Student: How does a nanobody cover a patch of greasy side chains when acidic and basic groups crowd its edges? That is the problem on this largely helical face of a colicin immunity protein from Enterobacterales.

The target sequence is: MSIYLKDYIDSFIEKKITADEFADSYMSKWKCERDGNLLEKDEDHLSELLSSTFCLADMYNPDDDREEYELNEDQLRDGINKLVLDYLTKK

The starting nanobody is: QVQLQESGGGLVQAGGSLRLSCAVSGISPDINAFYWYRQAPGKQRELVAIIVSKFIRRYADSAKGRFTISRDNTKNTVYLQMDNLKPEDTAVYYCNAKYDGVDYWGQGTQVTVSS

Predicted starting complex, target first:
């Protein structure tokens, strides 16, 4: 069960970790759980939250060469907040 | 295996509208981001729009206010509604999905806007 990924998302939302730490670590943790067949056990709404968060983390770029589709830290956090709110309302 | 197929392109007069479709097969819960790109002759391929999940949307400045990306999960289809088309929108439009460092592309659909 991928509760650890959800807890890590919450830590980022609560500003306990920076976007630089979150983006790479989250993607690495997600791949580890995928490879360990943990993601397939998740309920559909949680699975959507976790995989969509991976997509946003992959678009994160802290630097000035950021392309138009890429996200700075505030945009990353705002996008993930929106995903979490959507997840919470789909119960 | 993910496969993408674009449709809906064609010839249209300036000020007109088109709706592009991208039929997606082989999708999994892990594929939640879809992209529209376009490439005009002699230019680099450029981003037009992104949809993540079904409600997070980002647009290039050239598309903002005129184009709308959307997704219908029941039909496994991603759309690009293009309104108020201009001759500079003439390009081949490509649907794209990215999964685990691999890009999946459709073959493209031609959009031609006459003045």

Tutor: It has to match both shape and charge. At the start, binder Ile50, Val52 and Ile56 in CDR2 lie across target Cys55, Leu56, Met59 and Leu83, while binder Asp100 in CDR3 forms a salt bridge with target Arg34. All structures and binding changes here come from a computational model, not from measurement.

Student: What does Val52Ile do in the binder?

Tutor: The mutant is predicted to bind more tightly, and becomes the baseline. Valine touches target Ser52, Cys55 and Leu56; isoleucine keeps Leu56 and reaches Met59. The extra carbon probably fills this hydrophobic patch better, and the gain comes even though binder Asp100 loses its salt bridge to target Arg34.

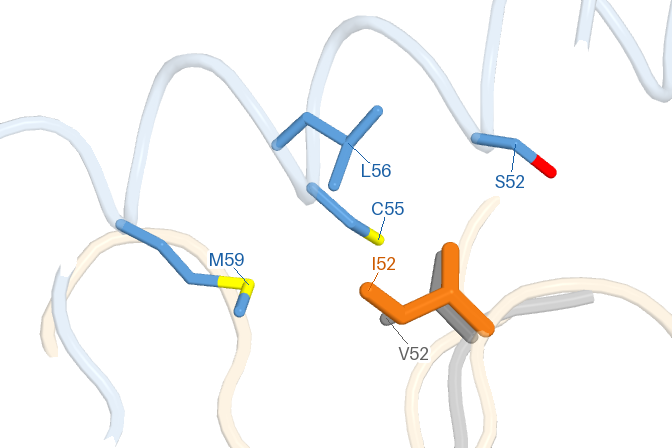
Val52Ile is shown with the old side chain in gray, the new one in orange, and target Ser52, Cys55, Leu56 and Met59 in blue. Only one of the repeated predictions is pictured each time, with dashes for its possible hydrogen bonds; the discussion ignores those that don't recur across predictions.

Student: And Ser53Asp, next door?

Tutor: Predicted affinity is lower, so serine stays. Its hydrogen bond to target Glu48 disappears, and in a shifted pose the aspartate lies against target Leu83, close to Asp86. A carboxylate is likely unwelcome between a hydrocarbon and another acid.

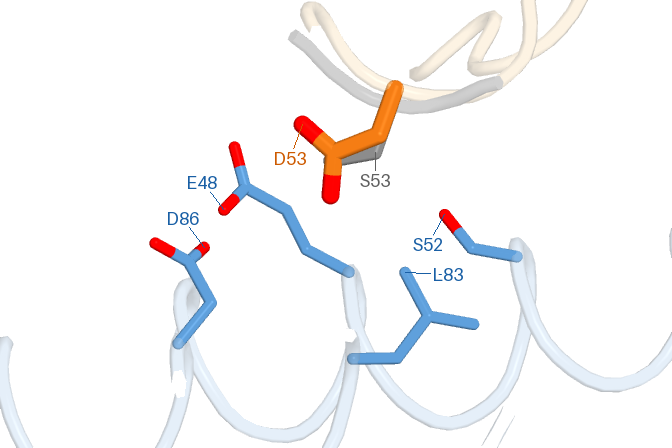
Ser53Asp is shown with target Glu48, Ser52, Leu83 and Asp86.

Student: What about Tyr99Arg in CDR3?

Tutor: Predicted binding is about the same, and the baseline keeps tyrosine. That residue rests on target Trp30 and Phe54 and hydrogen-bonds to Arg34, whereas arginine finds no lasting partner. The binder settles differently, with its Ile52 meeting target Cys55 and its Ile56 meeting target Leu56, which may compensate.

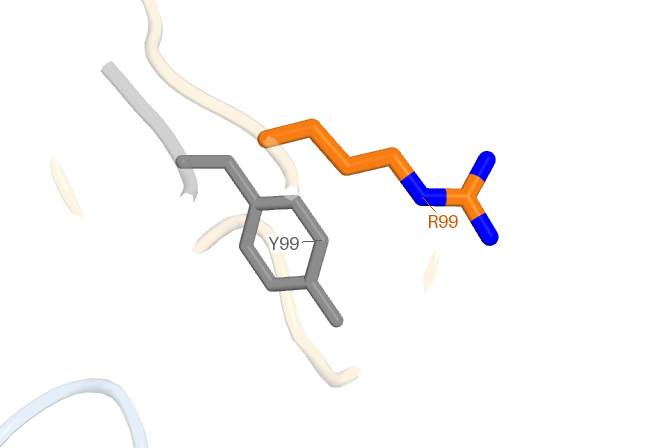
Tyr99Arg is shown with the old binder laid onto the new pose and no target residue near enough to draw.

Student: Suppose Phe55Tyr and Tyr99Ile come together?

Tutor: That gives a large predicted loss, and neither is kept. In the baseline, binder Phe55 in CDR2 leans on target Asp86, and binder Tyr99 has its aromatic contacts. The mutant cannot be placed reliably on the target, so there are no new contacts to interpret, and neither mutation can be singled out.

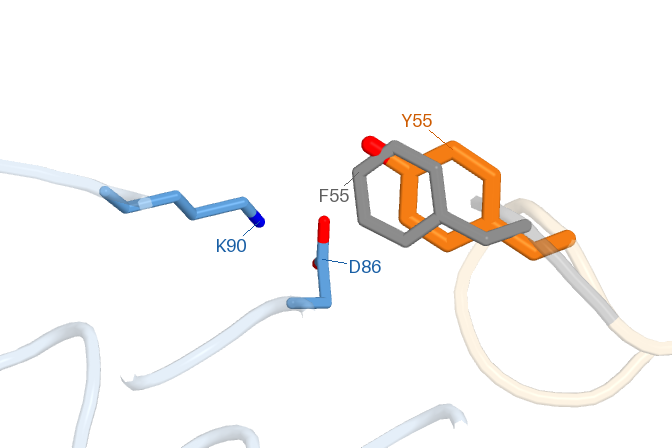
Phe55Tyr is shown with target Asp86 and Lys90.

Student: How does Ser53Leu fare?

Tutor: It is predicted to bind more weakly and is set aside. Leucine touches target Glu48 and Leu83, but its side chain cannot make serine's hydrogen bond to that glutamate. Together with the aspartate result, this suggests that a larger side chain fits poorly here, charged or not.

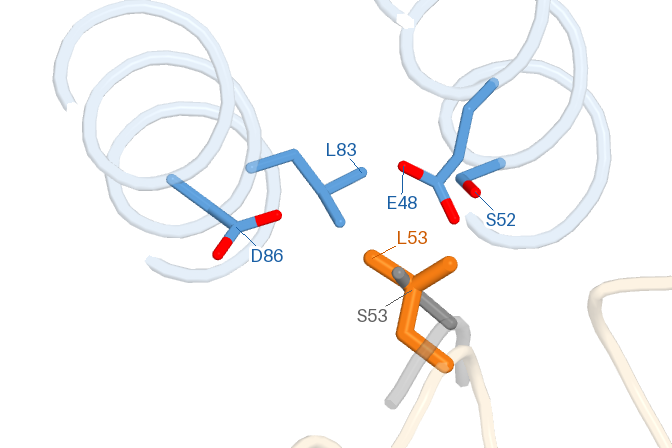
Ser53Leu is shown among target Glu48, Ser52, Leu83 and Asp86.

Student: What happens with Asp100Phe in CDR3?

Tutor: Predicted binding is stronger, and Phe100 joins the baseline. Beforehand, the aspartate pairs with target Lys31, touches Phe54 and makes a backbone hydrogen bond to Asp58. The pose then shifts, and phenylalanine lies against target Trp30. Burying a ring may be cheaper than stripping water from a carboxylate. Binder Ile52 and Ile56 also gain contacts, but the same ones appear in both Ser53 mutants, so they hardly explain the result.

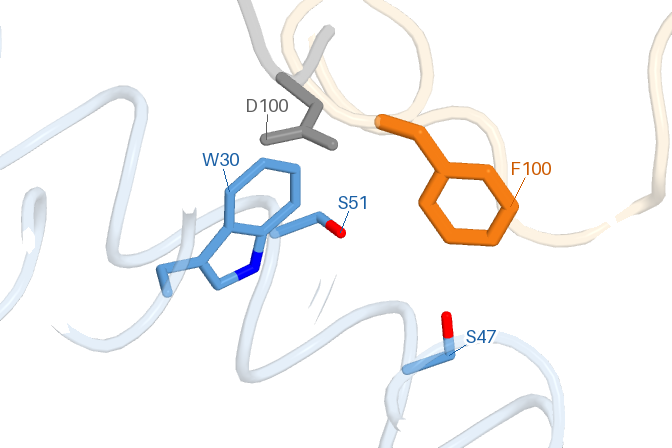
Asp100Phe is shown with target Trp30, Ser47 and Ser51, the old binder laid onto the new pose.

Student: And Ile56Val in CDR2?

Tutor: Predicted affinity is much lower, so isoleucine remains. It spans target Leu56 and Leu83, while valine reaches only Leu56. Removing a single carbon probably leaves a gap in the hydrophobic middle of the interface.

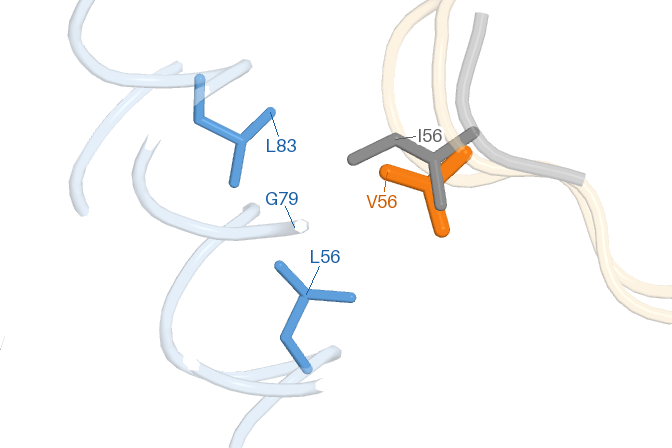
Ile56Val is shown with target Leu56, Gly79 and Leu83.

Student: What comes of Phe55His?

Tutor: This mutant is predicted to bind far worse and is dropped. Phenylalanine lies along target Lys82, Leu83 and Asp86; histidine exchanges that packing for a hydrogen bond to Asp86. For this polar ring, the new bond apparently does not repay what is lost, perhaps because water competes for the same groups.

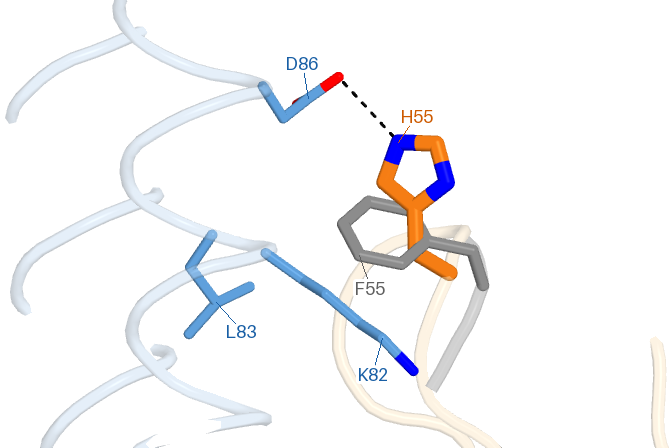
Phe55His is shown beside target Lys82, Leu83 and Asp86.

Student: What does Ile52Tyr do?

Tutor: Predicted binding is far weaker, and the baseline stands. Isoleucine nestles against target Ser52, Cys55 and Leu56, but with tyrosine no dependable arrangement of the complex emerges. The ring may be too big for the space, though there are no contacts to confirm that.

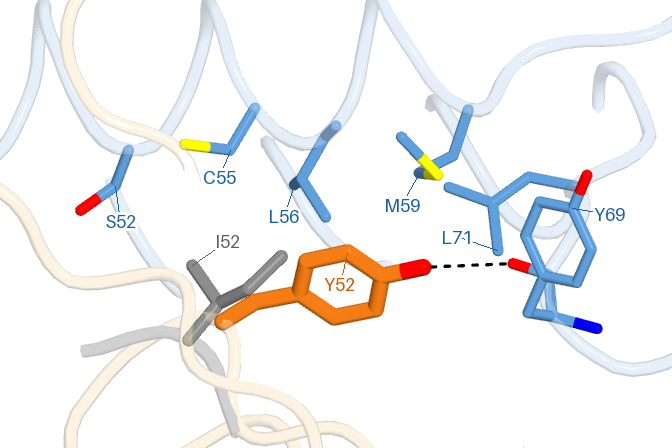
Ile52Tyr is shown with target Ser52, Cys55, Leu56, Met59, Tyr69 and Leu71.

Student: How about Tyr59Glu, further along CDR2?

Tutor: It brings a predicted loss, so tyrosine stays. Either residue only grazes target Glu68 and Tyr69, so the contacts explain little. One possibility is that added negative charge is unfavorable near this acidic target loop.

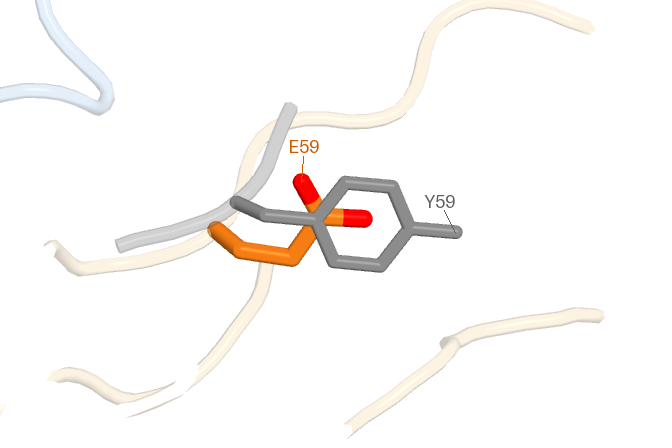
Tyr59Glu is shown with no target residue close enough to draw.

Student: What about Asp30Asn in CDR1 together with Phe55Asn?

Tutor: The pair is predicted to bind better, and both enter the baseline. Binder Asn30 keeps the aspartate's hydrogen bond to target Ser47 without placing a negative charge near target Asp44. Binder Asn55 gives up the ring's packing and merely brushes target Lys82, and binder Asn32 loses its hydrogen bond to target Ser51. Relief of repulsion is a plausible cause, but neither mutation appears alone to settle the credit. A ring at binder position 55 is evidently dispensable here, so lost packing may not be the whole story for histidine.

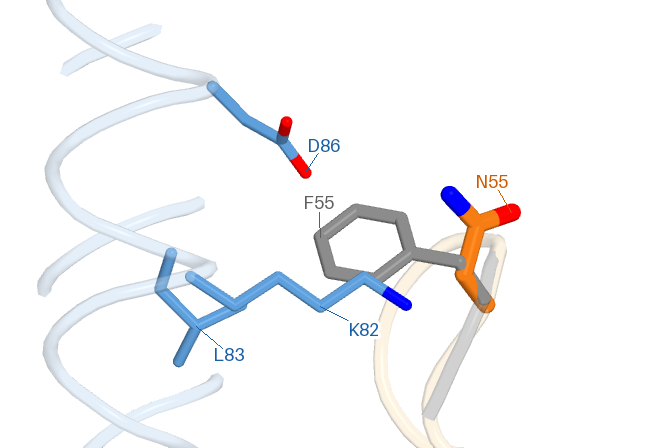
Phe55Asn is shown with target Lys82, Leu83 and Asp86.

Student: And Pro29Gly, also in CDR1?

Tutor: Predicted affinity is higher, and glycine is carried forward. Neither residue holds a steady contact with the target, although binder Phe100 now meets target Leu39. Freeing the backbone from proline's ring may let the loops settle better, but the local contacts offer no explanation.

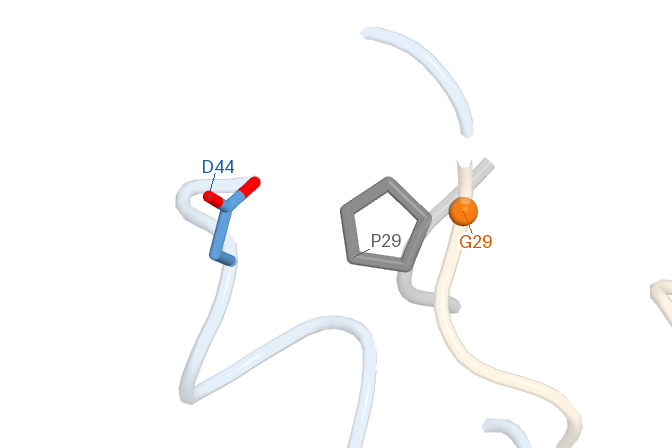
Pro29Gly is shown with target Asp44.

Student: How does Ile52Leu fare?

Tutor: It is predicted to bind much more weakly, so isoleucine is retained. Leucine keeps target Cys55 and Leu56 but loses Ser52 and Met59. Nearby, binder Ala33 parts from target Cys55, and binder Ile56 from target Leu56 and Gly79. The isomers are the same size, so shape seems decisive: branching next to the backbone, as in isoleucine and valine, probably suits this spot.

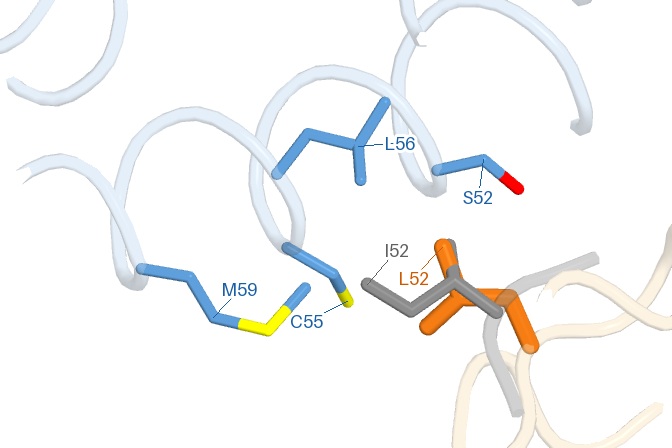
Ile52Leu is shown against target Ser52, Cys55, Leu56 and Met59.

Student: Suppose Ser53Gly is combined with Gly101Ala in CDR3?

Tutor: Predicted affinity is essentially unchanged, and neither is adopted. Binder Gly53 lacks the hydrogen bond to target Glu48, while binder Ala101 rests on target Trp30, which glycine only skims. Binder Asn32 also gains a hydrogen bond to target Ser52. These effects may cancel, or each may be small.

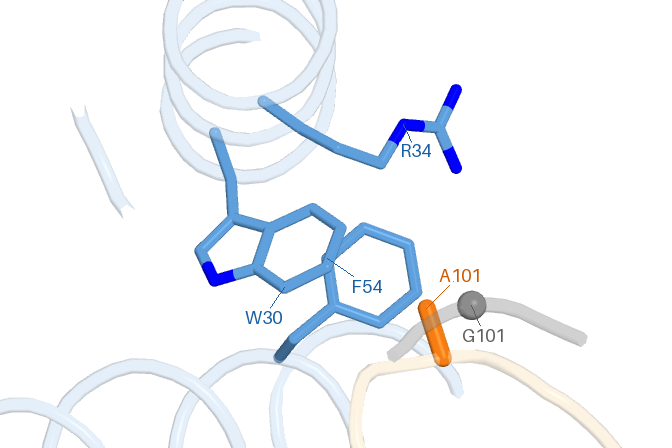
Gly101Ala is shown with target Trp30, Arg34 and Phe54.

Student: What does Ser28Thr do in CDR1?

Tutor: It is predicted to bind about as well, and serine stays. Neither side chain engages the target consistently, so the added methyl group presumably has nothing to cover.

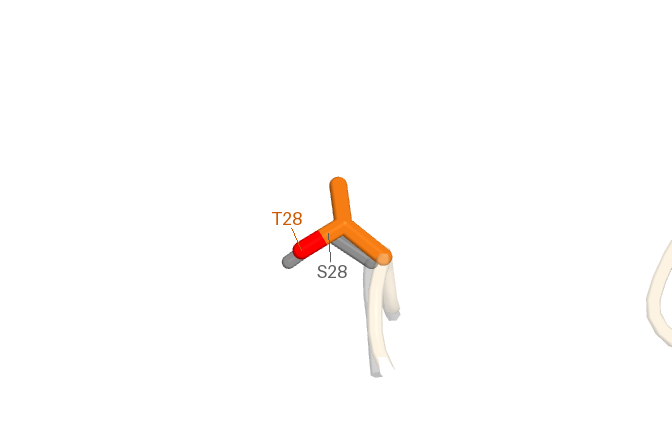
Ser28Thr is shown with no target residue within drawing range.

Student: What about Ile56Val with Gly101Ala?

Tutor: Predicted binding is weaker, so the baseline holds. Binder Ile56 contacts target Leu56, Gly79, Lys82 and Leu83, and valine retains only Lys82. Binder Ala101 gains target Trp30 and Phe54, but binder Ser53 loses its bond to target Glu48. Valine is the likelier cause, given its predicted loss as a single mutation.

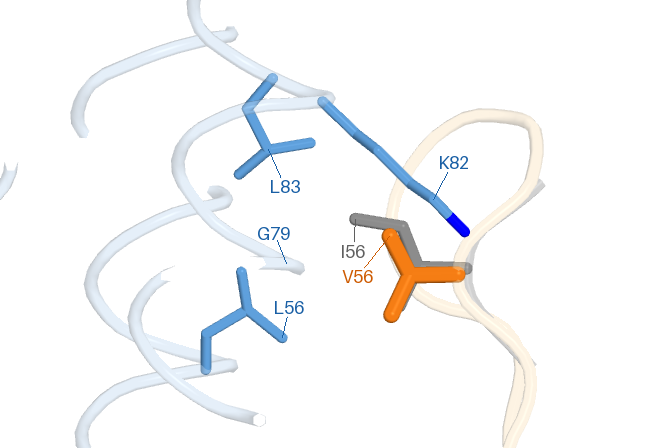
Ile56Val is shown with target Leu56, Gly79, Lys82 and Leu83.

Student: And Tyr99Phe?

Tutor: There is no appreciable predicted change, and tyrosine is kept. In this baseline, binder Tyr99 no longer has a stable partner on the target, and phenylalanine finds none either. Binder Phe100 picks up a contact with target Glu40, to no evident benefit.

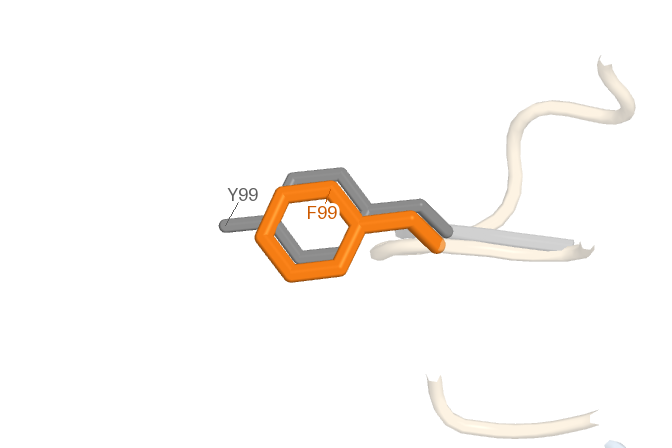
Tyr99Phe is shown with no target residue near enough to include.

Student: Which design comes out best overall?

Tutor: The one carrying Pro29Gly, Asp30Asn, Val52Ile, Phe55Asn and Asp100Phe. It is predicted to bind far more tightly than the starting nanobody, and its interface is modelled with confidence.

Its sequence is: QVQLQESGGGLVQAGGSLRLSCAVSGISGNINAFYWYRQAPGKQRELVAIIISKNIRRYADSAKGRFTISRDNTKNTVYLQMDNLKPEDTAVYYCNAKYFGVDYWGQGTQVTVSS

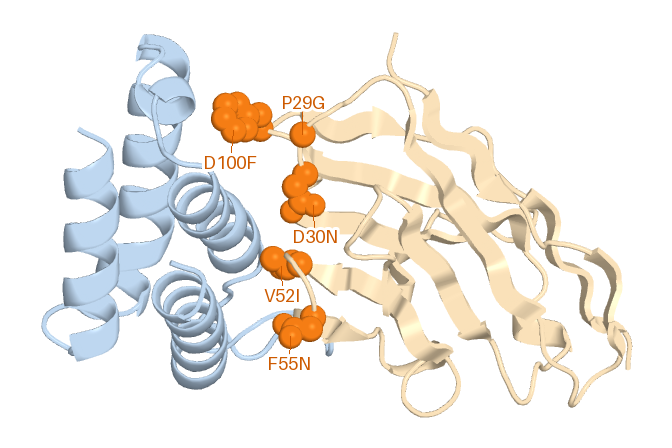
The whole final complex is shown with the target in pale blue, the binder in pale orange, and side chains that differ from the start as orange spheres.

Student: So what does this target want from a binder?

Tutor: The predictions favor a closely fitted hydrophobic center built on CDR2. Binder Ile52 covers target Ser52, Cys55, Leu56 and Met59, and binder Ile56 covers target Leu56, Gly79, Lys82 and Leu83. Isoleucine is the best residue tried at both positions. Beside them, binder Leu47, Ile50 and Arg58 meet target Tyr69, with the arginine also hydrogen-bonding to that loop's backbone, though no mutant tests their importance.

Around the center, they favor phenylalanine over aspartate at binder position 100, which ends up against target Leu39, and a small residue such as serine at 53. They also favor glycine at binder position 29 and asparagines at 30 and 55, taken as a pair. In the final model, binder Asn30 and Ser53 both hydrogen-bond to target Glu48. Binder positions 28 and 99 seem indifferent to the single mutations tried.

On the binder, the predictions argue against leucine or tyrosine at 52, valine at 56, histidine at 55, and larger residues at 53. They also counsel caution with acids at binder positions 30, 53 and 59, which lie near target Asp44, Asp86 and Glu68, respectively.